Client: The target is bacterial single-stranded DNA-binding protein: MNLNRAMIIGNVTRDPESRTTTTGQNVCSFGVATNHVWKDAQGQKQEKVEFHNVVAWGKLAEICGQYLARGRKVYVEGRIQTREWDGQDGVKRNRTEIVAENMILLDRAPQGGSMPRPAPAAAPAPMPAPAPMPASAPDDEIKIEDIPF

The starting minibinder is: SRKRRMIEALEAEYEAKHAVFMAELRRLAAQGGPEAERQAYRAVRRQMRTFRSFERQIRRVLAQ

The predicted pose of the binder on its target:
């Protein structure tokens, strides 16, 4: 029995990037930053920001592409997937992503059709995007009843 | 089989709880503000416990 579930609340780090695959499936990718705050042994407040690559497919991809923007506060849940590919230089590349199954915007959205006001400018700059590669569709998940026991 | 029916029942129960949780998050998102955000974090923590309970129950069924 395996468990693979990611649940995060954080801020979108870059405007979402939407594409359509060669088979016509919608895909949307975006980043989410989460903060970890603690006190060290000297009582000093420490903070570490983690950056998460998120990919959404199908209808959820359309929703993410329409409503997300840098700085928006979101809840994302899904599964972690690491994909590998060969780079243009022949070097193996990989990317760890959350394959989103649900997304909810947690800050107030502006009225429909308008661009939201930018979120407060506390969000860190997004990491440079790697060379684009199509993400695998989530239809390759293994059901519990398919696992041999 | 009995195992399949038990697993399907556990999955249905989890999905019902997940639907309630998602509806709560959507209400909190519409409300907005710092109190709604704190409630959203608490709701997600509760849902993590619900998912762990579901996983333990599935594991027990599969071990029979």
């Amino acid at each position: 029995m395996n468990l693979n579930r990611a649940m995060i609340i954080g801020n979108v780090t870059r405007d979402p990037e939407s594409r359509t695959t060669t088979t016509g499936q919608n895909v949307c990718s975006f980043g989410v930053a989460t903060n970890h705050v603690w006190k060290d042994a000297q009582g000093q407040k420490q903070e570490k920001v983690e950056f998460h690559n998120v990919v959404a497919w199908g209808k959820l991809a359309e929703i993410c592409g329409q409503y997300l923007a840098r700085g928006r506060k979101v809840y994302v849940e899904g599964r972690i997937q690491t994909r590998e590919w060969d780079g243009q230089d022949g070097v193996k590349r990989n990317r760890t992503e959350i394959v989103a199954e649900n997304m909810i915007l947690l800050d107030r959205a502006p009225q429909g059709g308008s661009m939201p006001r930018p979120a407060p400018a506390a969000a860190p700059a997004p990491m440079p995007a790697p060379a684009p590669m199509p993400a695998s569709a989530p239809d390759d998940e293994i059901k519990i009843e398919d696992i041999p026991f | 089989s009995r195992k399949r029916r038990m697993i399907e029942a556990l999955e249905a129960e989890y999905e019902a709880k997940h639907a309630v949780f998602m509806a709560e998050l959507r209400r909190l998102a519409a409300q907005g503000g710092p109190e709604a955000e704190r409630q959203a974090y608490r709701a997600v923590r509760r849902q993590m416990r619900t998912f762990r309970s579901f996983e333990r129950q599935i594991r027990r069924v599969l071990a029979q």

Consultant: Every structure and binding effect here is predicted by evaluating modelled interfaces, and none is measured.

Client: Weaker or stronger: the binder with leucine 25 to tyrosine and glycine 32 to lysine?

Consultant: Much weaker, by prediction. Binder Leu25, on the first helix, rests against target Tyr75 and Ile104, while Gly32, in the binder's loop, has no lasting contact. The mutant cannot be placed reliably, perhaps because tyrosine is too bulky for the leucine's space.

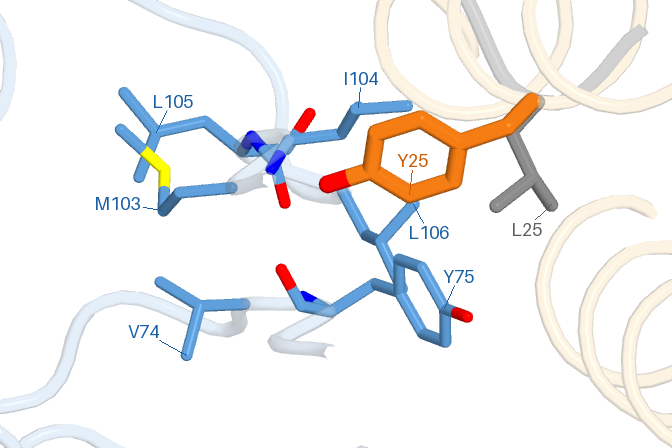
Leucine 25 to tyrosine, with the old side chain gray, the new one orange, and target residues including Tyr75 and Ile104 blue. Only one of the repeated predictions is pictured each time, with dashes for its possible hydrogen bonds; the text counts only contacts that most of the models share.

Client: Do histidine 18 to glutamate and valine 44 to methionine reduce the binder's affinity?

Consultant: Yes, predicted affinity falls sharply. Binder His18 hydrogen-bonds to target Glu77, and binder Val44, on the second helix, sits against target Ile9 and Tyr75. No dependable binding mode emerges. Glutamate could repel Glu77 and methionine could crowd its neighbours, but their effects cannot be separated.

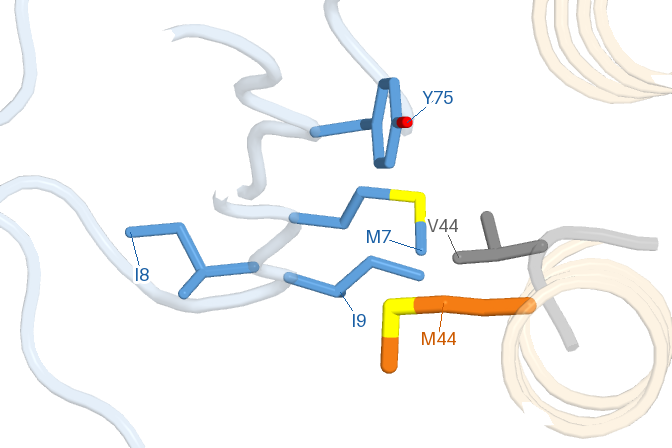
Valine 44 to methionine, beside target Met7, Ile9 and Tyr75.

Client: Which direction does affinity move with tyrosine 41 to leucine and glutamate 55 to arginine?

Consultant: Downward, in the prediction. Binder Tyr41 lies against target Ile9, and binder Glu55 grazes target Met1. The mutant's placement is uncertain, so its contacts offer no explanation.

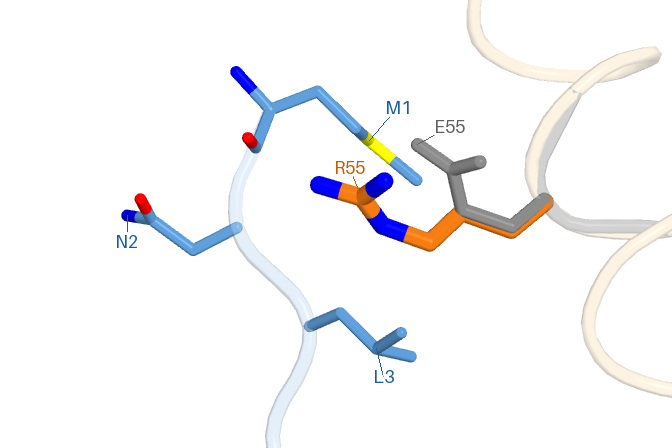
Glutamate 55 to arginine, near target Met1, Asn2 and Leu3.

Client: Is binding weaker or stronger with methionine 48 to arginine and phenylalanine 54 to tyrosine?

Consultant: Stronger, as modelled. Binder Arg48 keeps methionine's contact with target Met7, plausibly through its long hydrocarbon stem. Binder Tyr54 reaches target Leu3, where phenylalanine had no steady partner, and binder Phe51 gains target Met7. Either replacement could be responsible, and both enter the parent sequence, on which subsequent mutants are built.

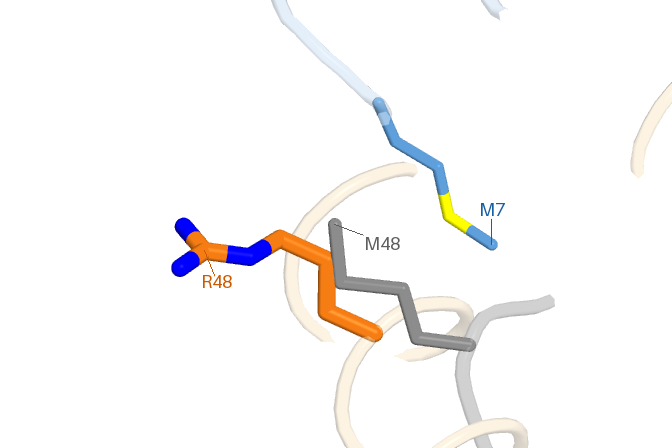
Methionine 48 to arginine, beside target Met7.

Client: Do tyrosine 54 to aspartate and isoleucine 58 to serine reduce affinity?

Consultant: Yes, computed affinity decreases. In the parent sequence, both binder residues lean on target Leu3. Asp54 has no stable contact and Ser58 only brushes target Met1, although binder Phe21 gains target Met7. Short polar side chains probably cover this hydrophobic spot poorly.

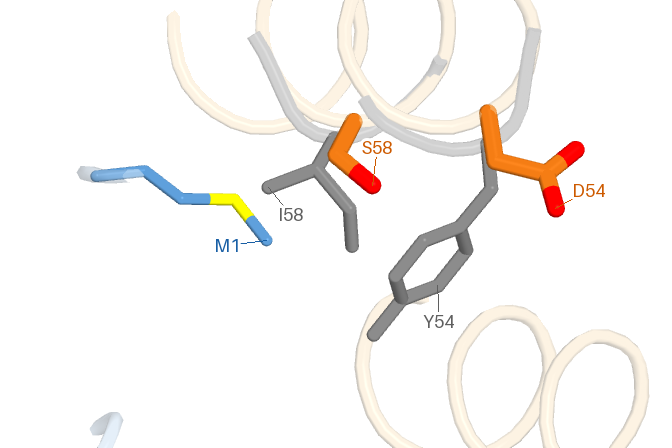
Tyrosine 54 to aspartate and isoleucine 58 to serine, with target Met1.

Client: Which way does affinity go with glutamate 15 to leucine and glutamate 55 to arginine?

Consultant: Downward, by prediction. Binder Leu15 skims target Ala125, where glutamate had no regular partner. Binder Arg55 retains target Leu3, adds Met1 and hydrogen-bonds to the backbone of Asn2. However, the binder shifts and its Phe51 loses target Met7, which may outweigh those additions.

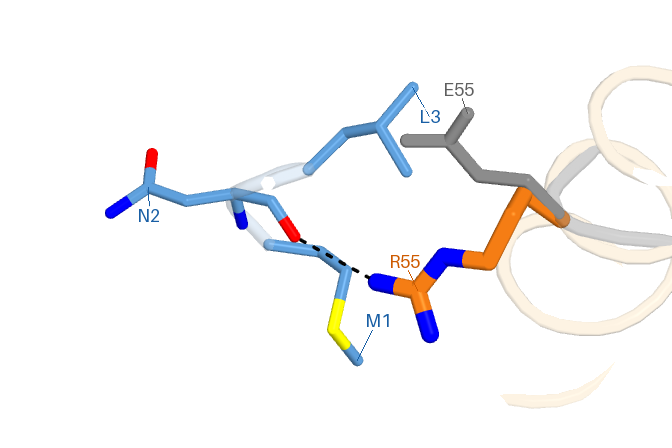
Glutamate 55 to arginine, with target Met1, Asn2 and Leu3.

Client: Weaker or stronger: the mutant with tyrosine 14 to tryptophan and glutamate 37 to aspartate?

Consultant: Weaker, in the model. Binder Trp14 loses tyrosine's faint contact with target Arg5 and Met7. Binder Asp37 preserves the salt bridge to target Lys73 but no longer lies against it, presumably because it is one carbon shorter. Binder Phe51 also leaves target Met7.

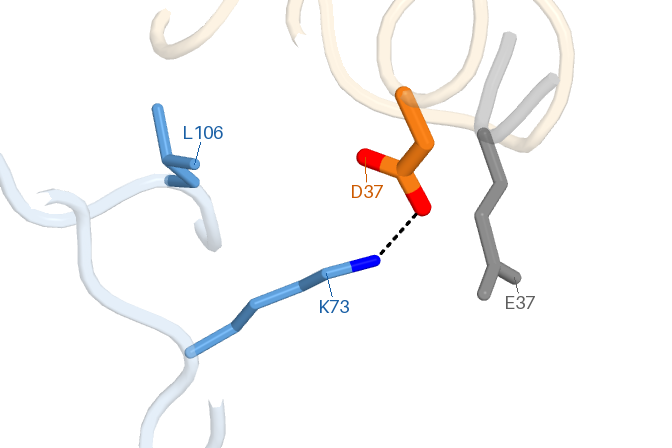
Glutamate 37 to aspartate, near target Lys73 and Leu106.

Client: Does arginine 26 to leucine reduce affinity?

Consultant: No, predicted affinity seems steady. Either side chain at binder position 26 rests on target Ile104, suggesting that this contact depends on hydrocarbon surface more than charge. The parent sequence keeps arginine.

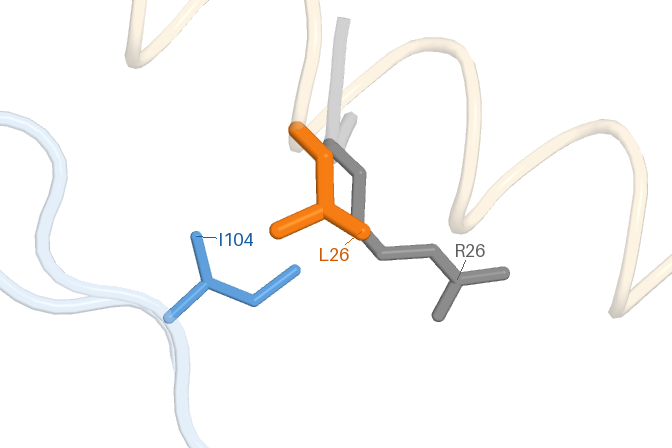
Arginine 26 to leucine, beside target Ile104.

Client: Where does affinity move with glutamate 37 to aspartate and alanine 40 to leucine?

Consultant: Steeply downward, as computed. Binder Asp37 again keeps only the salt bridge to target Lys73. Binder Ala40 grazes target Ile9 and Leu106, whereas leucine presses against Leu106. Target Met7 exchanges binder Phe51 for Phe21. The added bulk may disturb the helices' seating, but the contacts do not clearly explain so large a loss.

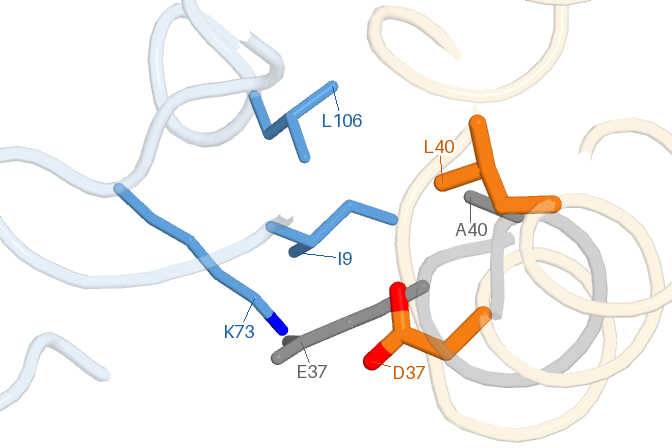
Glutamate 37 to aspartate and alanine 40 to leucine, with target Ile9, Lys73 and Leu106.

Client: Weaker or stronger: the binder with glutamate 11 to phenylalanine and valine 44 to phenylalanine?

Consultant: Far weaker, by prediction. Binder Glu11 has no consistent contact, while binder Val44 nestles against target Ile9 and Tyr75. The mutant finds no convincing placement. As with methionine, a larger residue at 44 may not fit, though neither replacement appears alone.

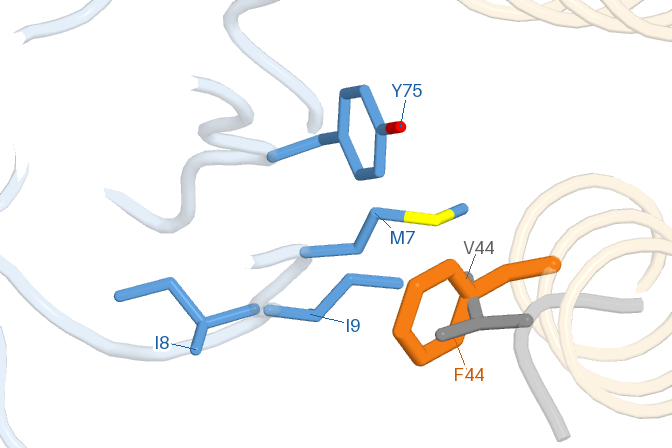
Valine 44 to phenylalanine, near target Met7, Ile9 and Tyr75.

Client: Do tyrosine 14 to valine and arginine 48 to phenylalanine lower affinity?

Consultant: Yes, modelled affinity drops. Binder Val14 loses the light touch on target Arg5 and Met7. Binder Phe48 still meets Met7, now joined by binder Phe21 and Val44, but binder Phe51 loses target Leu3. More hydrophobic contact around Met7 is apparently not enough.

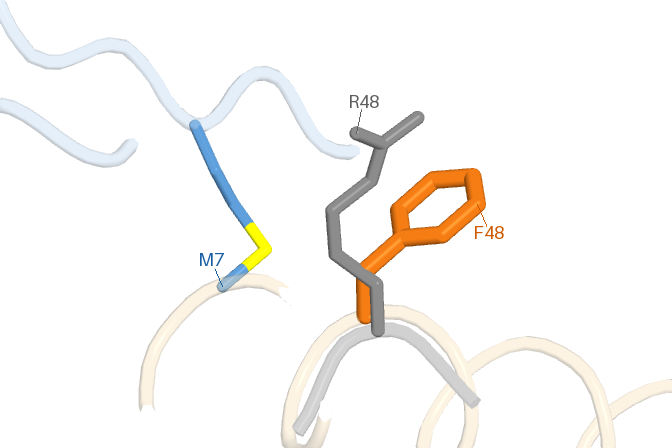
Arginine 48 to phenylalanine, beside target Met7.

Client: Which direction does affinity take with glutamate 15 to arginine?

Consultant: Upward, in the prediction. Neither side chain at binder position 15 holds a steady target contact, so direct contacts do not explain the gain. Reversing the charge might improve longer-range electrostatics or the helix's own stability. Arg15 joins the parent sequence.

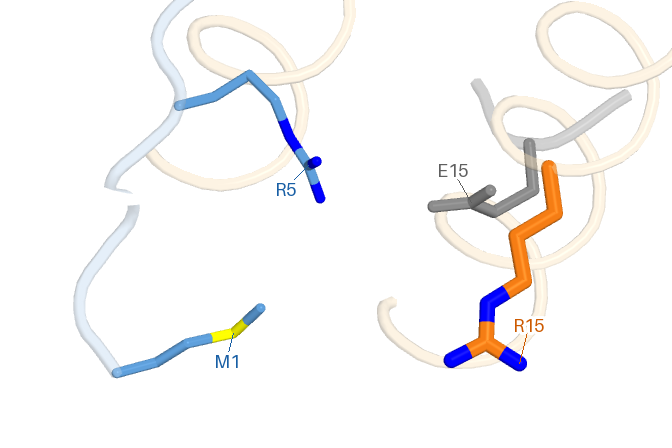
Glutamate 15 to arginine, with target Met1 and Arg5.

Client: Is the binder weaker or stronger with arginine 26 to proline and arginine 48 to alanine?

Consultant: Much weaker, as modelled. Binder Arg26 and Arg48 cover target Ile104 and Met7, respectively, and the mutant has no trustworthy placement. Proline lacks the backbone hydrogen that a helix relies on and may distort the first helix, while alanine is probably too short to cover Met7.

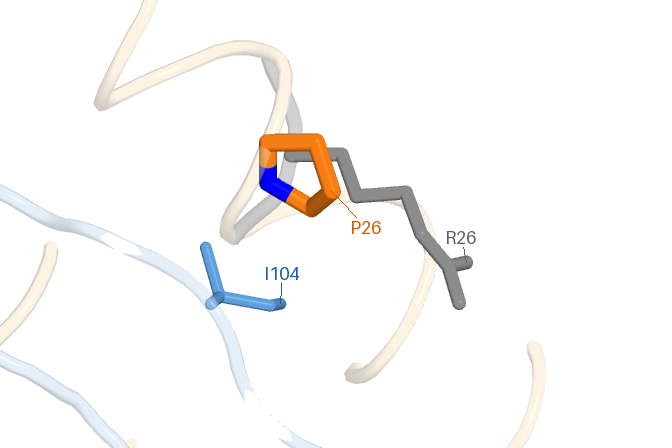
Arginine 26 to proline, beside target Ile104.

Client: Do arginine 26 to leucine and arginine 48 to methionine reduce affinity?

Consultant: Yes, predicted affinity decreases greatly. Binder Leu26 and Met48 retain target Ile104 and Met7, while binder Arg59 gains target Met1 and binder Phe51 loses Met7. Since Leu26 alone is about neutral in the earlier parent sequence, losing Arg48 is the likelier cause, although these contacts hardly account for the size of the drop.

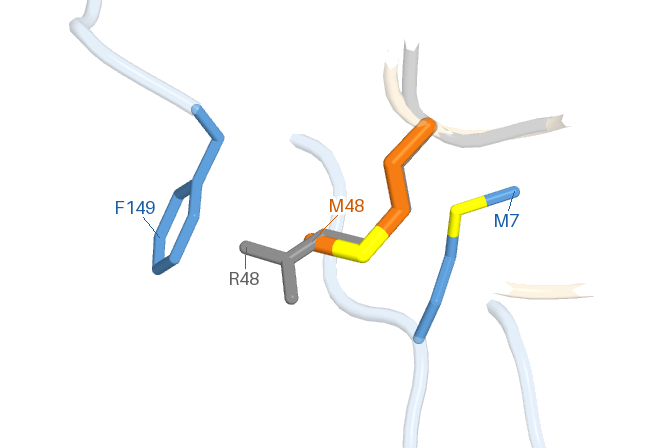
Arginine 48 to methionine, with target Met7 and Phe149.

Client: Which way does affinity move with arginine 26 to serine and glutamate 37 to phenylalanine?

Consultant: Downward, as computed. Binder Ser26 scarcely reaches target Ile104, which arginine covers. Binder Phe37 touches target Ile9, Lys73 and Leu106 but gives up the salt bridge to Lys73, and binder Leu62 gains target Phe149. The new hydrophobic contacts seem not to repay the losses.

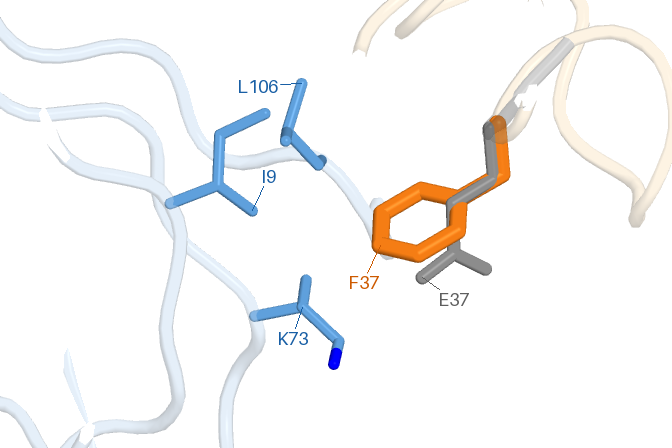
Glutamate 37 to phenylalanine, near target Ile9, Lys73 and Leu106.

Client: Weaker or stronger: the binder with histidine 18 to tyrosine?

Consultant: Far weaker, by prediction. Binder His18 lies against target Glu77 and hydrogen-bonds to it, and this single replacement leaves the binding mode unresolved. Tyrosine can also donate a hydrogen bond, but its longer reach may suit the spacing poorly.

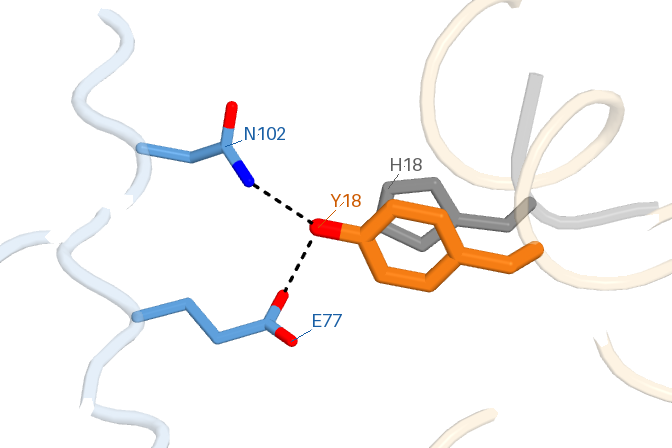
Histidine 18 to tyrosine, beside target Glu77 and Asn102.

Client: Do leucine 25 to glutamine and glutamate 55 to methionine reduce affinity?

Consultant: Yes, expected affinity falls a long way. Binder Leu25 contacts target Tyr75 and Ile104, and binder Glu55 contacts target Leu3, but the mutant's contacts cannot be assigned reliably. Polar glutamine, like bulky tyrosine, may be a poor match for the leucine's hydrophobic site, though Met55 could contribute.

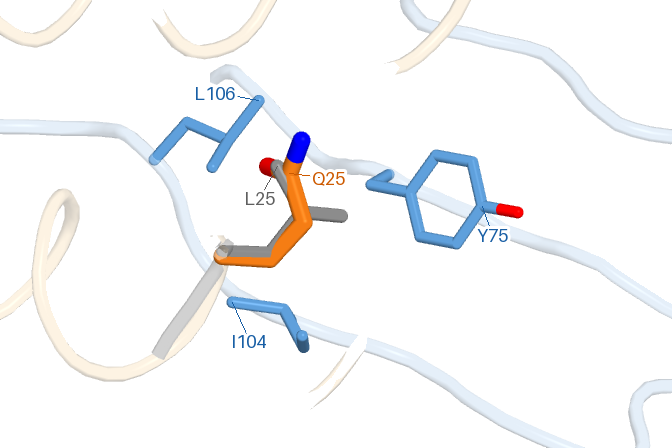
Leucine 25 to glutamine, with target Tyr75, Ile104 and Leu106.

Client: Where does affinity go with glutamate 11 to glutamine and arginine 52 to glutamate?

Consultant: Upward, in the model. Neither old residue has a steady contact, whereas binder Gln11 brushes target Ile147 and binder Glu52 brushes target Leu3. The binder shifts: its Arg48 hydrogen-bonds to the backbone of target Arg5, and its Val44 gains target Met7 as its Phe51 lets go. The benefit may come from this reseating. Both replacements enter the parent sequence.

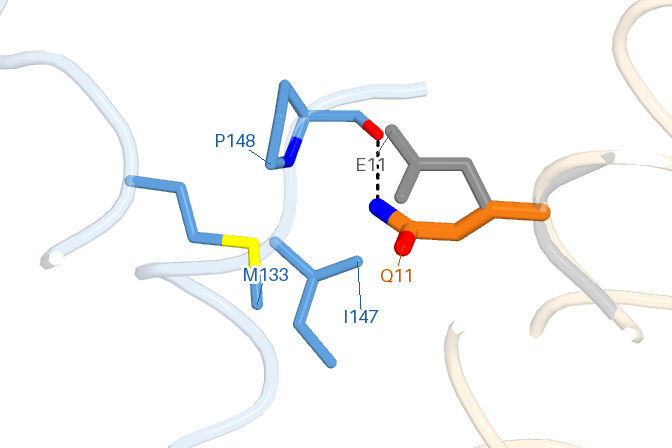
Glutamate 11 to glutamine, near target Met133, Ile147 and Pro148.

Client: Weaker or stronger: this parent sequence with histidine 18 to tyrosine?

Consultant: Weaker, as predicted. Binder Tyr18 keeps histidine's packing and hydrogen bond with target Glu77 and adds a bond to target Asn102. Binder Tyr54 gains target Phe149, but the backbone of binder Ala30 loses its hydrogen bond to target Arg108. Accommodating the longer ring may carry a cost elsewhere, and His18 stays.

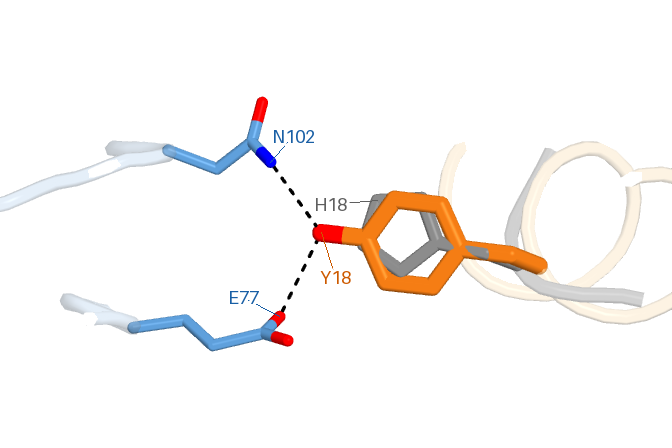
Histidine 18 to tyrosine, with target Glu77 and Asn102.

Client: Which design is best overall?

Consultant: The one combining glutamate 11 to glutamine, glutamate 15 to arginine, methionine 48 to arginine, arginine 52 to glutamate and phenylalanine 54 to tyrosine. Its interface is confidently modelled, and it is predicted to bind far better than the start: SRKRRMIEALQAEYRAKHAVFMAELRRLAAQGGPEAERQAYRAVRRQRRTFESYERQIRRVLAQ

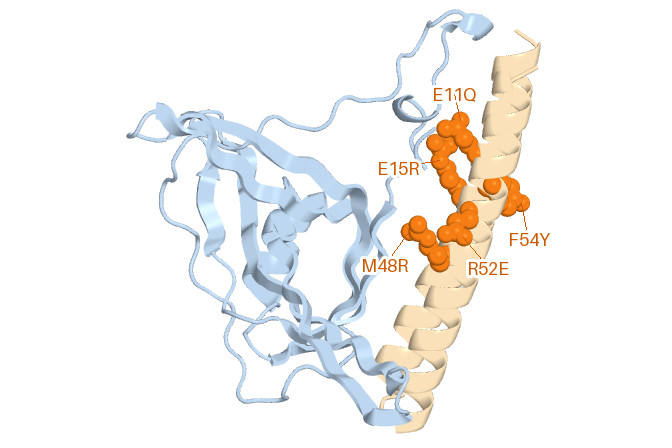
The whole final complex, with the target pale blue, the binder pale orange and side chains that differ from the start as orange spheres.

Client: What does this target want from a binder?

Consultant: The predictions favor a closely fitted hydrophobic face across both helices. Binder Phe21, Met22, Leu25 and Val44 cover the patch formed by target Met7, Ile9, Tyr75 and Ile104, helped at position 26 by arginine or leucine. Binder Phe51 and Glu55 meet target Leu3, while binder Ile7, Tyr14, Ile58 and Leu62 hold hydrophobic residues in the target's tail.

Around that face, they favor histidine at 18 for target Glu77, glutamate at 37 for target Lys73, and arginine at 48, which both lies on target Met7 and bonds to the backbone of target Arg5. Peripheral positions matter too, with binder Arg15 and the pairing of Gln11 with Glu52 preferred despite little direct contact.

They argue against tyrosine at 18 and, less certainly because the replacements come in pairs, against glutamate at 18, bulky or polar residues at 25, proline at 26, aspartate or phenylalanine at 37, larger residues at 40 and 44, arginine at 55, and short polar residues at 54 and 58. Added contacts often accompany weaker predicted binding, so preserving the existing fit comes first.